Client: The target is the ABC transporter domain of human ABCB9: VDFENVTFTYRTRPHTQVLQNVSFSLSPGKVTALVGPSGSGKSSCVNILENFYPLEGGRVLLDGKPISAYDHKYLHRVISLVSQEPVLFARSITDNISYGLPTVPFEMVVEAAQKANAHGFIMELQDGYSTETGEKGAQLSGGQKQRVAMARALVRNPPVLILDEATSALDAESEYLIQQAIHGNLQKHTVLIIAHRLSTVEHAHLIVVLDKGRVVQQGTHQQLLAQGGLYAKLVQR

The starting minibinder is: GEEERRRREDEIKREINRIKEEAEKIIKKYDDKEAAKKLFELFQDLEEYYLGSERVASYLRGLMYFTRYLM

Here is the predicted structure of the unmutated complex.
């Protein structure tokens, strides 16, 4: 996936260019982390990669072709999204994980849950995979909800996976389990992480630092620490 | 502190519930395909409105993702 000189403005905010000549690439089978302060344009990159909004300038290429040229149902199959505030429906855990797919064998639901490190807690629930979620999603912790959402993304075996992580703190165990899920599946997925936590980004193959809608740094965690600048300030408290 | 954290969490929950209520009205009023189109437009407009609220905007991006496929 390649962002080439991407310039973007929301129609409701026409005098503010949210992205200004943004260029970076997601390498196949690797983890790229997108970091920056609030308002830097990180989430708009998600909107653009999903083709939810038209660009003011530049282009995004998927497999060498502009993303705007793809059918939206095809993009949905190729690109999976895990939101920082996950959407869980008023259905069983099984039906949430298989949501939007016509037929998914239960064995594949279990496999996806195992990859997402969700299987253990699901089996501890009284009703297991039949446990209802949704409006009363209070039965699951934020970390448990994220792992169910991760399983839902993984069951599709997507070439591209977007992880839109929350600024809210997850407990240390939940964060570790999500990180294990990400790194245990890297070989099959091109991963974009929108990240606010050091533990999420320090192991990424590439970190792209946005500030005020521009790419200001790119590199590994160690390279960017050595450079100093905005990345070093972001990893400090 | 802890009180500010709880206040923000409660506010986010209320905003998410308002979004759910508006979505339910559309689902009850329209046929499945037309409902999907109306929902996507609603969530897109709301995502632009909530750009300053990262968690609400992220929830809306998730809703747009699932709704877009049904269109």
């Amino acid at each position: 996936v390649d962002f080439e000189n991407v310039t973007f403005t929301y129609r409701t905010r026409p005098h503010t260019q949210v992205l200004q000549n943004v260029s970076f690439s997601l390498s196949p089978g690797k983890v790229t982390a997108l970091v920056g302060p609030s308002g830097s344009g990180k989430s708009s990159c998600v909107n653009i990669l999903e083709n939810f909004y038209p660009l003011e300038g530049g282009r995004v290429l998927l497999d060498g072709k502009p993303i705007s040229a793809y059918d939206h149902k095809y993009l949905h199959r190729v690109i999976s999204l895990v939101s920082q505030e996950p959407v869980l429906f008023a259905r069983s855990i099984t039906d949430n994980i298989s949501y939007g797919l016509p037929t998914v064998p239960f064995e594949m639901v279990v496999e996806a849950a195992q990859k997402a490190n969700a299987h253990g807690f699901i089996m501890e629930l009284q009703d297991g995979y039949s446990t209802e979620t949704g409006e009363k999603g209070a039965q699951l912790s934020g970390g448990q909800k994220q792992r169910v959402a991760m399983a839902r993304a993984l069951v599709r075996n997507p070439p591209v996976l977007i992880l839109d992580e929350a600024t809210s703190a997850l407990d240390a165990e939940s964060e570790y389990l999500i990180q294990q899920a990400i790194h245990g599946n890297l070989q099959k997925h091109t991963v974009l992480i929108i990240a606010h936590r050091l533990s999420t980004v320090e192991h990424a193959h590439l970190i792209v630092v946005l500030d005020k809608g521009r790419v200001v740094q790119q590199g590994t965690h160690q390279q960017l620490l050595a450079q100093g600048g905005l990345y070093a300030k972001l990893v400090q408290r | 502190g802890e009180e500010e954290r709880r206040r923000r969490e409660d506010e986010i929950k209320r905003e998410i519930n308002r979004i759910k209520e508006e979505a339910e009205k559309i689902i009850k009023k329209y046929d499945d395909k037309e409902a999907a189109k109306k929902l996507f437009e609603l969530f897109q407009d709301l995502e632009e409105y909530y750009l300053g609220s990262e968690r609400v905007a992220s929830y809306l991006r998730g809703l747009m993702y699932f709704t877009r496929y049904l269109m």

Consultant: All structures and binding effects discussed here are predicted; none are measured.

Client: Does the binder with Leu51 to Glu, Met64 to Leu and Tyr65 to His retain less affinity than the starting design?

Consultant: Yes, it is predicted to retain less. Glu51 forms a salt bridge with target Arg13 but leaves target Tyr10, and Leu64 loses target Tyr53. His65 trades hydrogen bonds to the target's backbone for one to its Glu50. Reduced aromatic packing may be the cost. The starting design stays.

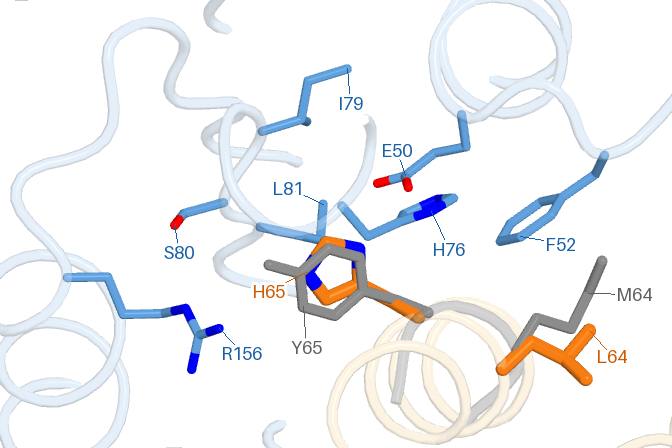
Tyr65 to His and Met64 to Leu, with old side chains gray, new ones orange, and target residues, including Glu50 and Phe52, blue. The close-ups each come from a single predicted structure, whose polar contacts are dashed; the discussion ignores those that don't recur across predictions.

Client: How does Asp45 to Glu with Tyr65 to His compare with the starting design?

Consultant: It outperforms it in predicted affinity, so both are kept. His65 again hydrogen-bonds to target Glu50, while position 45 loses its salt bridge to target Arg11. Histidine may suit its partly polar surroundings, but neither replacement is tested alone.

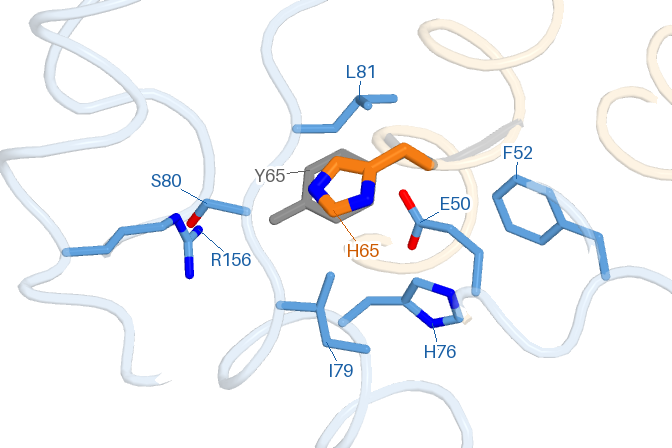
Tyr65 to His near target Glu50, His76, Ser80 and Leu81.

Client: What do Glu47 to Tyr, Leu51 to Met and Tyr59 to Phe do to affinity?

Consultant: They reduce predicted affinity and are dropped. Tyr47 gains packing against target Tyr10 but loses a hydrogen bond to target Tyr53. Met51 keeps leucine's partners, and Phe59 loses target Pro86. No clear culprit emerges.

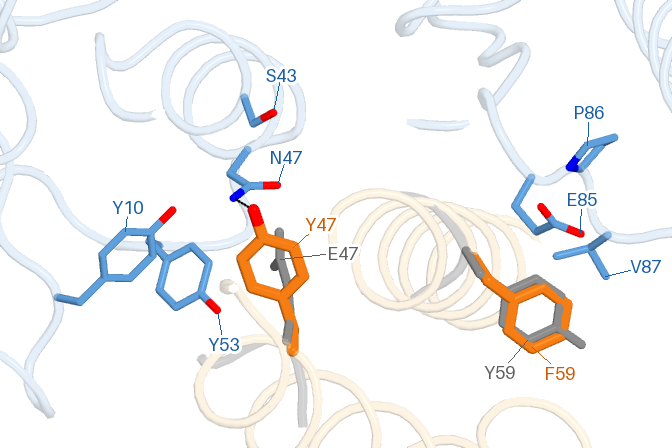
Glu47 to Tyr and Tyr59 to Phe, with target Tyr10, Asn47, Glu85 and Val87.

Client: Evaluate Arg55 to Thr, Gly62 to Met and Met64 to Val.

Consultant: They are predicted to fall far below the best design so far and are discarded. No reliable bound structure emerges, so explanations are tentative. Threonine cannot reproduce Arg55's salt bridge to target Glu85, and methionine may crowd the target's Leu81, Ser83 and Val87, which glycine only grazes.

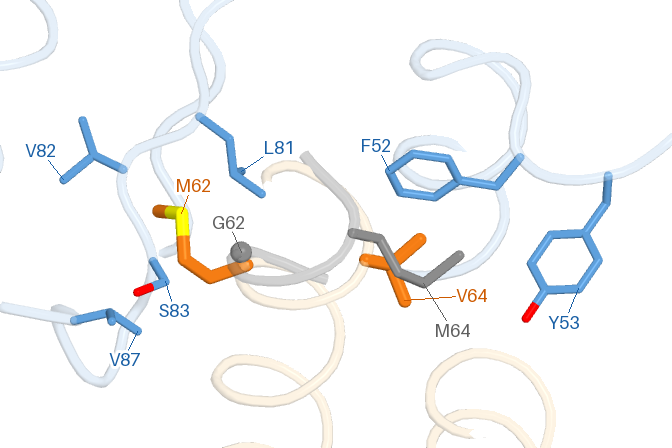
Gly62 to Met and Met64 to Val, with target Phe52, Leu81, Ser83 and Val87.

Client: Lys13 to Met, Glu45 to Ile and Glu47 to Tyr: good idea or bad?

Consultant: Good idea: predicted affinity rises, and all three carry forward. Met13 reaches target Glu85, where lysine has no steady contact, while position 45 still has no lasting partner. Tyr47 lies against target Tyr10 and hydrogen-bonds to target Asn47. It also appears in the losing third round, so the accompanying replacements seem to matter.

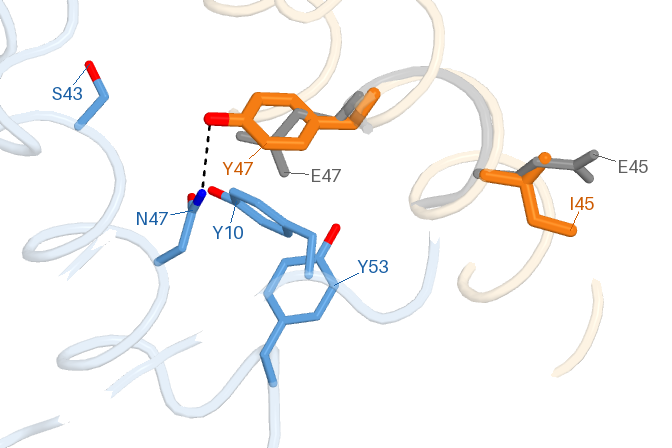
Glu47 to Tyr and Glu45 to Ile, with target Tyr10, Asn47 and Tyr53.

Client: Would Lys20 to Tyr, Tyr59 to Phe and Met64 to Leu count as affinity-maturing?

Consultant: Yes, they mature computed affinity and are kept. Each retains its target partners: Phe89 and Tyr99 for Tyr20, Glu85 and Val87 for Phe59, and Phe52 for Leu64. They may fit these largely hydrophobic surfaces better. Binder Asn17 also gains a hydrogen bond to the backbone of target Leu88.

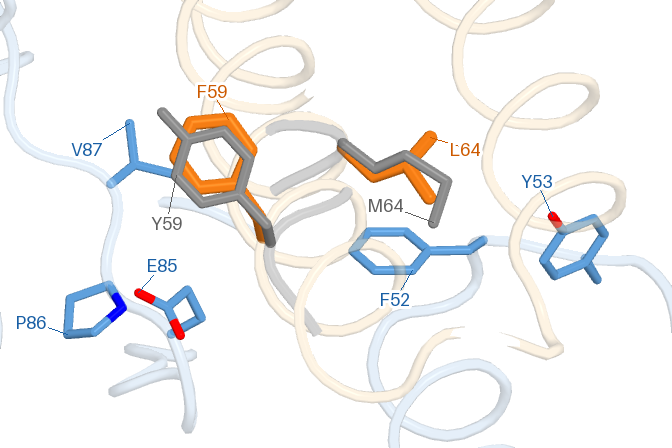
Tyr59 to Phe and Met64 to Leu, with target Phe52, Glu85 and Val87.

Client: Does the variant with Glu24 to Asp, Leu64 to Ile and Phe66 to His retain less affinity than the best design so far?

Consultant: Yes, it is expected to retain less, and is set aside. In the third helix, Phe66 nestles among the target's Val87, Phe89, Tyr99 and Arg152. His66 hydrogen-bonds to that arginine but loses the valine and phenylalanine, plausibly a poor exchange. Asp24 keeps the salt bridge to target Arg91 but stops packing against target Tyr99, while Ile64 still meets target Phe52.

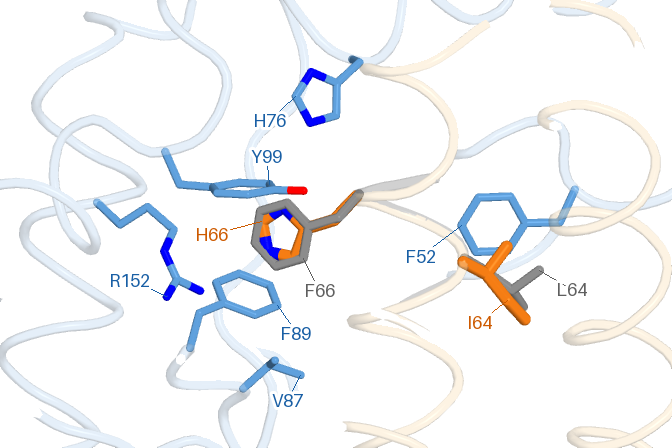
Phe66 to His and Leu64 to Ile, with target Phe52, Val87, Phe89, Tyr99 and Arg152.

Client: How do Arg14 to Lys, Glu21 to Tyr and Tyr69 to Asn compare?

Consultant: They closely match the best design so far in predicted affinity and are not adopted. Lys14 still touches target Glu135, and Tyr21 forfeits the salt bridge to target Arg91. Asn69 stays against target His76, while new backbone hydrogen bonds nearby may offset the losses.

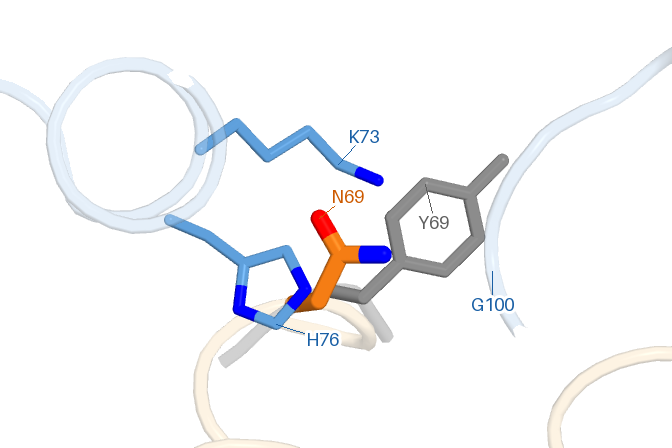
Tyr69 to Asn near target Lys73, His76 and Gly100.

Client: What do Asn17 to Tyr, Glu48 to Tyr and Leu63 to Ile do to affinity?

Consultant: They leave modelled affinity about the same, so none is kept. Tyr17 adds packing around target Phe89, while Tyr48 gives up hydrogen bonds to the target's Thr12, Arg13 and Tyr53. Ile63 still meets target Val87. Gains and losses may cancel.

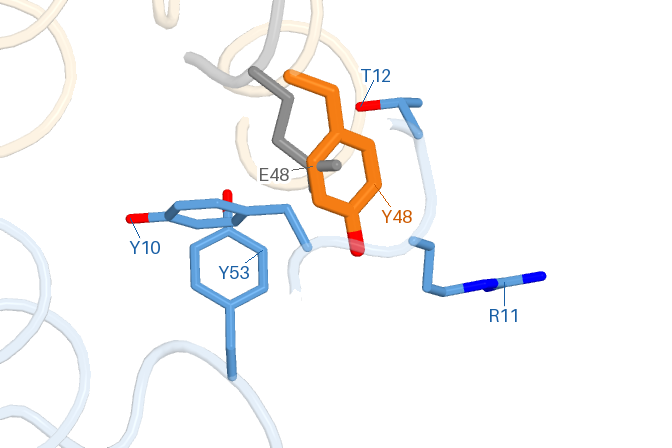
Glu48 to Tyr near target Tyr10, Arg11, Thr12 and Tyr53.

Client: Evaluate Glu21 to Leu, Tyr47 to Ala and Leu63 to Val.

Consultant: By prediction, they probably match the best design so far, which stays. Leu21 loses the salt bridge to target Arg91, Ala47 sheds most of tyrosine's contacts, and Val63 only brushes target Val87. Those interactions may be dispensable, or offset by a new salt bridge from binder Arg14 to target Glu135.

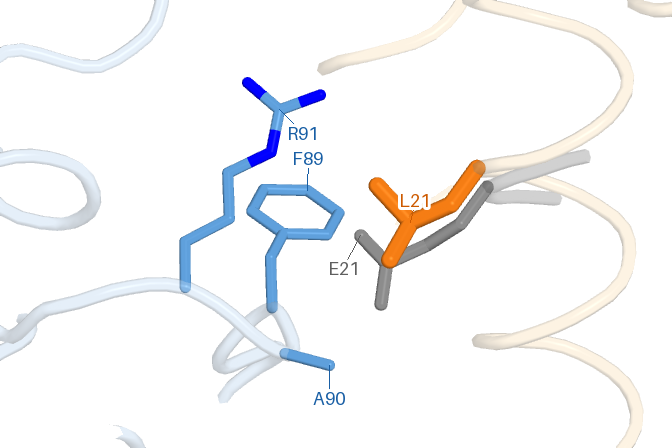
Glu21 to Leu near target Phe89, Ala90 and Arg91.

Client: Asn17 to Val, Phe40 to Met and Gly62 to Ile: good idea or bad?

Consultant: Bad idea: predicted binding drops, so they are rejected. Val17 loses the hydrogen bond to target Leu88, and Met40 stays against target Phe52. Ile62 gains contact with the target's Leu81, Ser83 and Val87, yet nearby binder Ser58 loses hydrogen bonds. Bulk at 62 may displace the third helix, which also fits the fourth round.

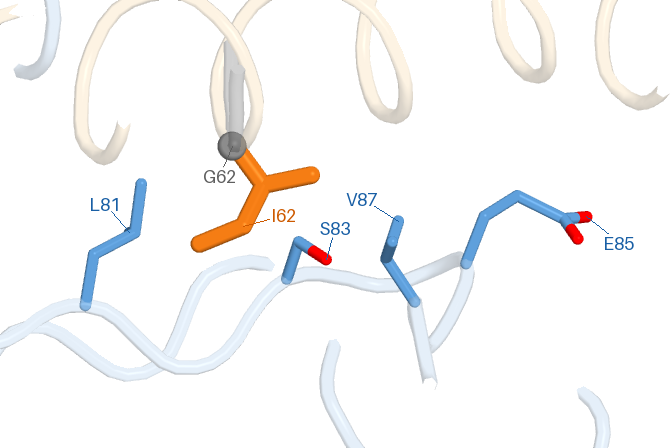
Gly62 to Ile near target Leu81, Ser83, Glu85 and Val87.

Client: Would Tyr47 to Phe with Arg68 to Tyr be affinity-maturing?

Consultant: No, computed affinity stays flat, and neither is retained. Phe47 still lies against target Tyr10 but loses the hydrogen bond to target Asn47. Tyr68 exchanges a salt bridge with target Glu50 for a hydrogen bond to target Asn51 and contact with target His72, perhaps an even trade.

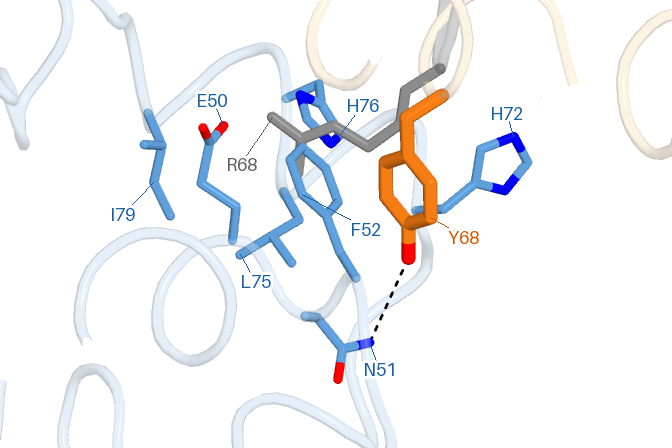
Arg68 to Tyr near target Glu50, Asn51, Phe52 and His72.

Client: Does the variant with Glu54 to His, Leu64 to Tyr and Tyr69 to Ser retain less affinity?

Consultant: No, it is predicted to retain about the same, and the design stays unchanged. His54 hydrogen-bonds to the target's Gln84 and Glu165, Tyr64 reaches target Tyr53, and Ser69 loses target Gly100. The added contacts bring no evident net benefit.

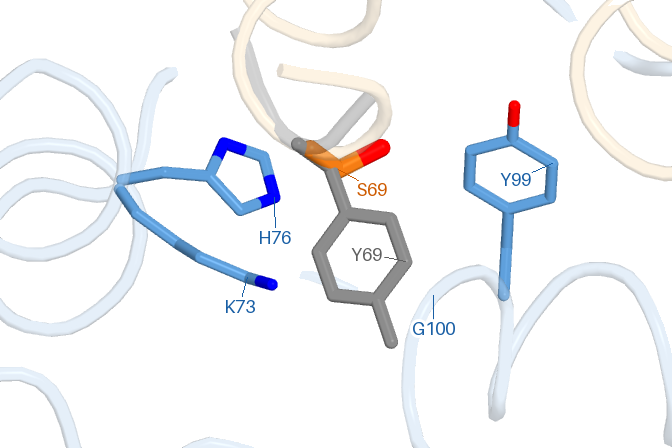
Tyr69 to Ser near target His76, Tyr99 and Gly100.

Client: How do Glu54 to Ser, Arg68 to Glu and Met71 to Leu compare with the best design so far?

Consultant: They match it closely in predicted affinity and are left out. Ser54 only skims target Gln84, and position 71 remains peripheral. Glu68 loses the salt bridge to target Glu50 but hydrogen-bonds to target His72, suggesting that positive charge is optional here.

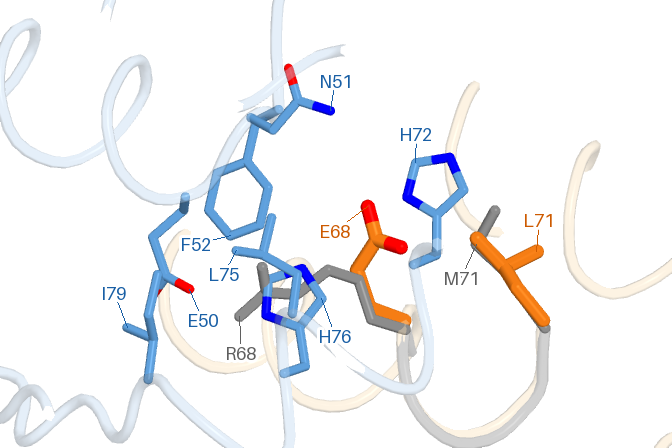
Arg68 to Glu and Met71 to Leu, with target Glu50, His72 and His76.

Client: Which design is best overall?

Consultant: The sixth round's, which has a confidently modelled interface and is predicted to bind far better than the start. It carries Met13, Tyr20, Ile45, Tyr47, Phe59, Leu64 and His65: GEEERRRREDEIMREINRIYEEAEKIIKKYDDKEAAKKLFELFQILYEYYLGSERVASFLRGLLHFTRYLM

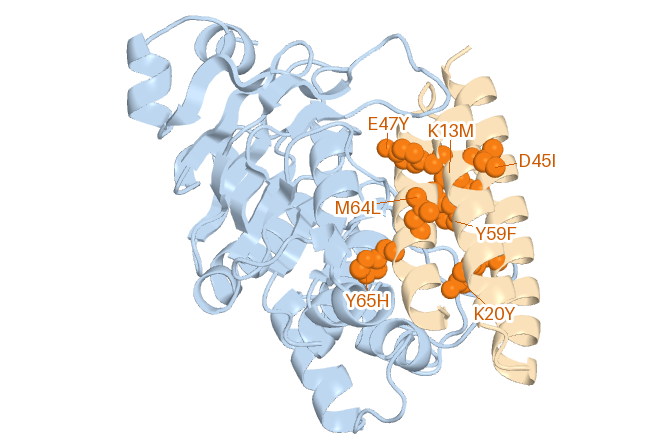
The final complex, with the target pale blue, the binder pale orange, and side chains that differ from the start as orange spheres.

Client: What does this target want from a binder?

Consultant: Replacements come in groups, so individual roles are inferred. The predictions favor a third helix with hydrophobic Phe59 and Phe66 around target Val87, Leu64 against target Phe52, and tiny Gly62 between them. Polar partners surround these: Arg55 for target Glu85, Arg61 for target Asp164, and His65 for target Glu50.

In the first helix, they favor aromatic Tyr20 against target Phe89 and acidic Glu24 opposite target Arg91. In the loop, they favor Leu51 beside target Tyr10, since both variants replacing it fare worse. Binder positions 21, 54, 68 and 69 appear tolerant. Above all, they argue against bulk at 62 and a polar replacement for Phe66.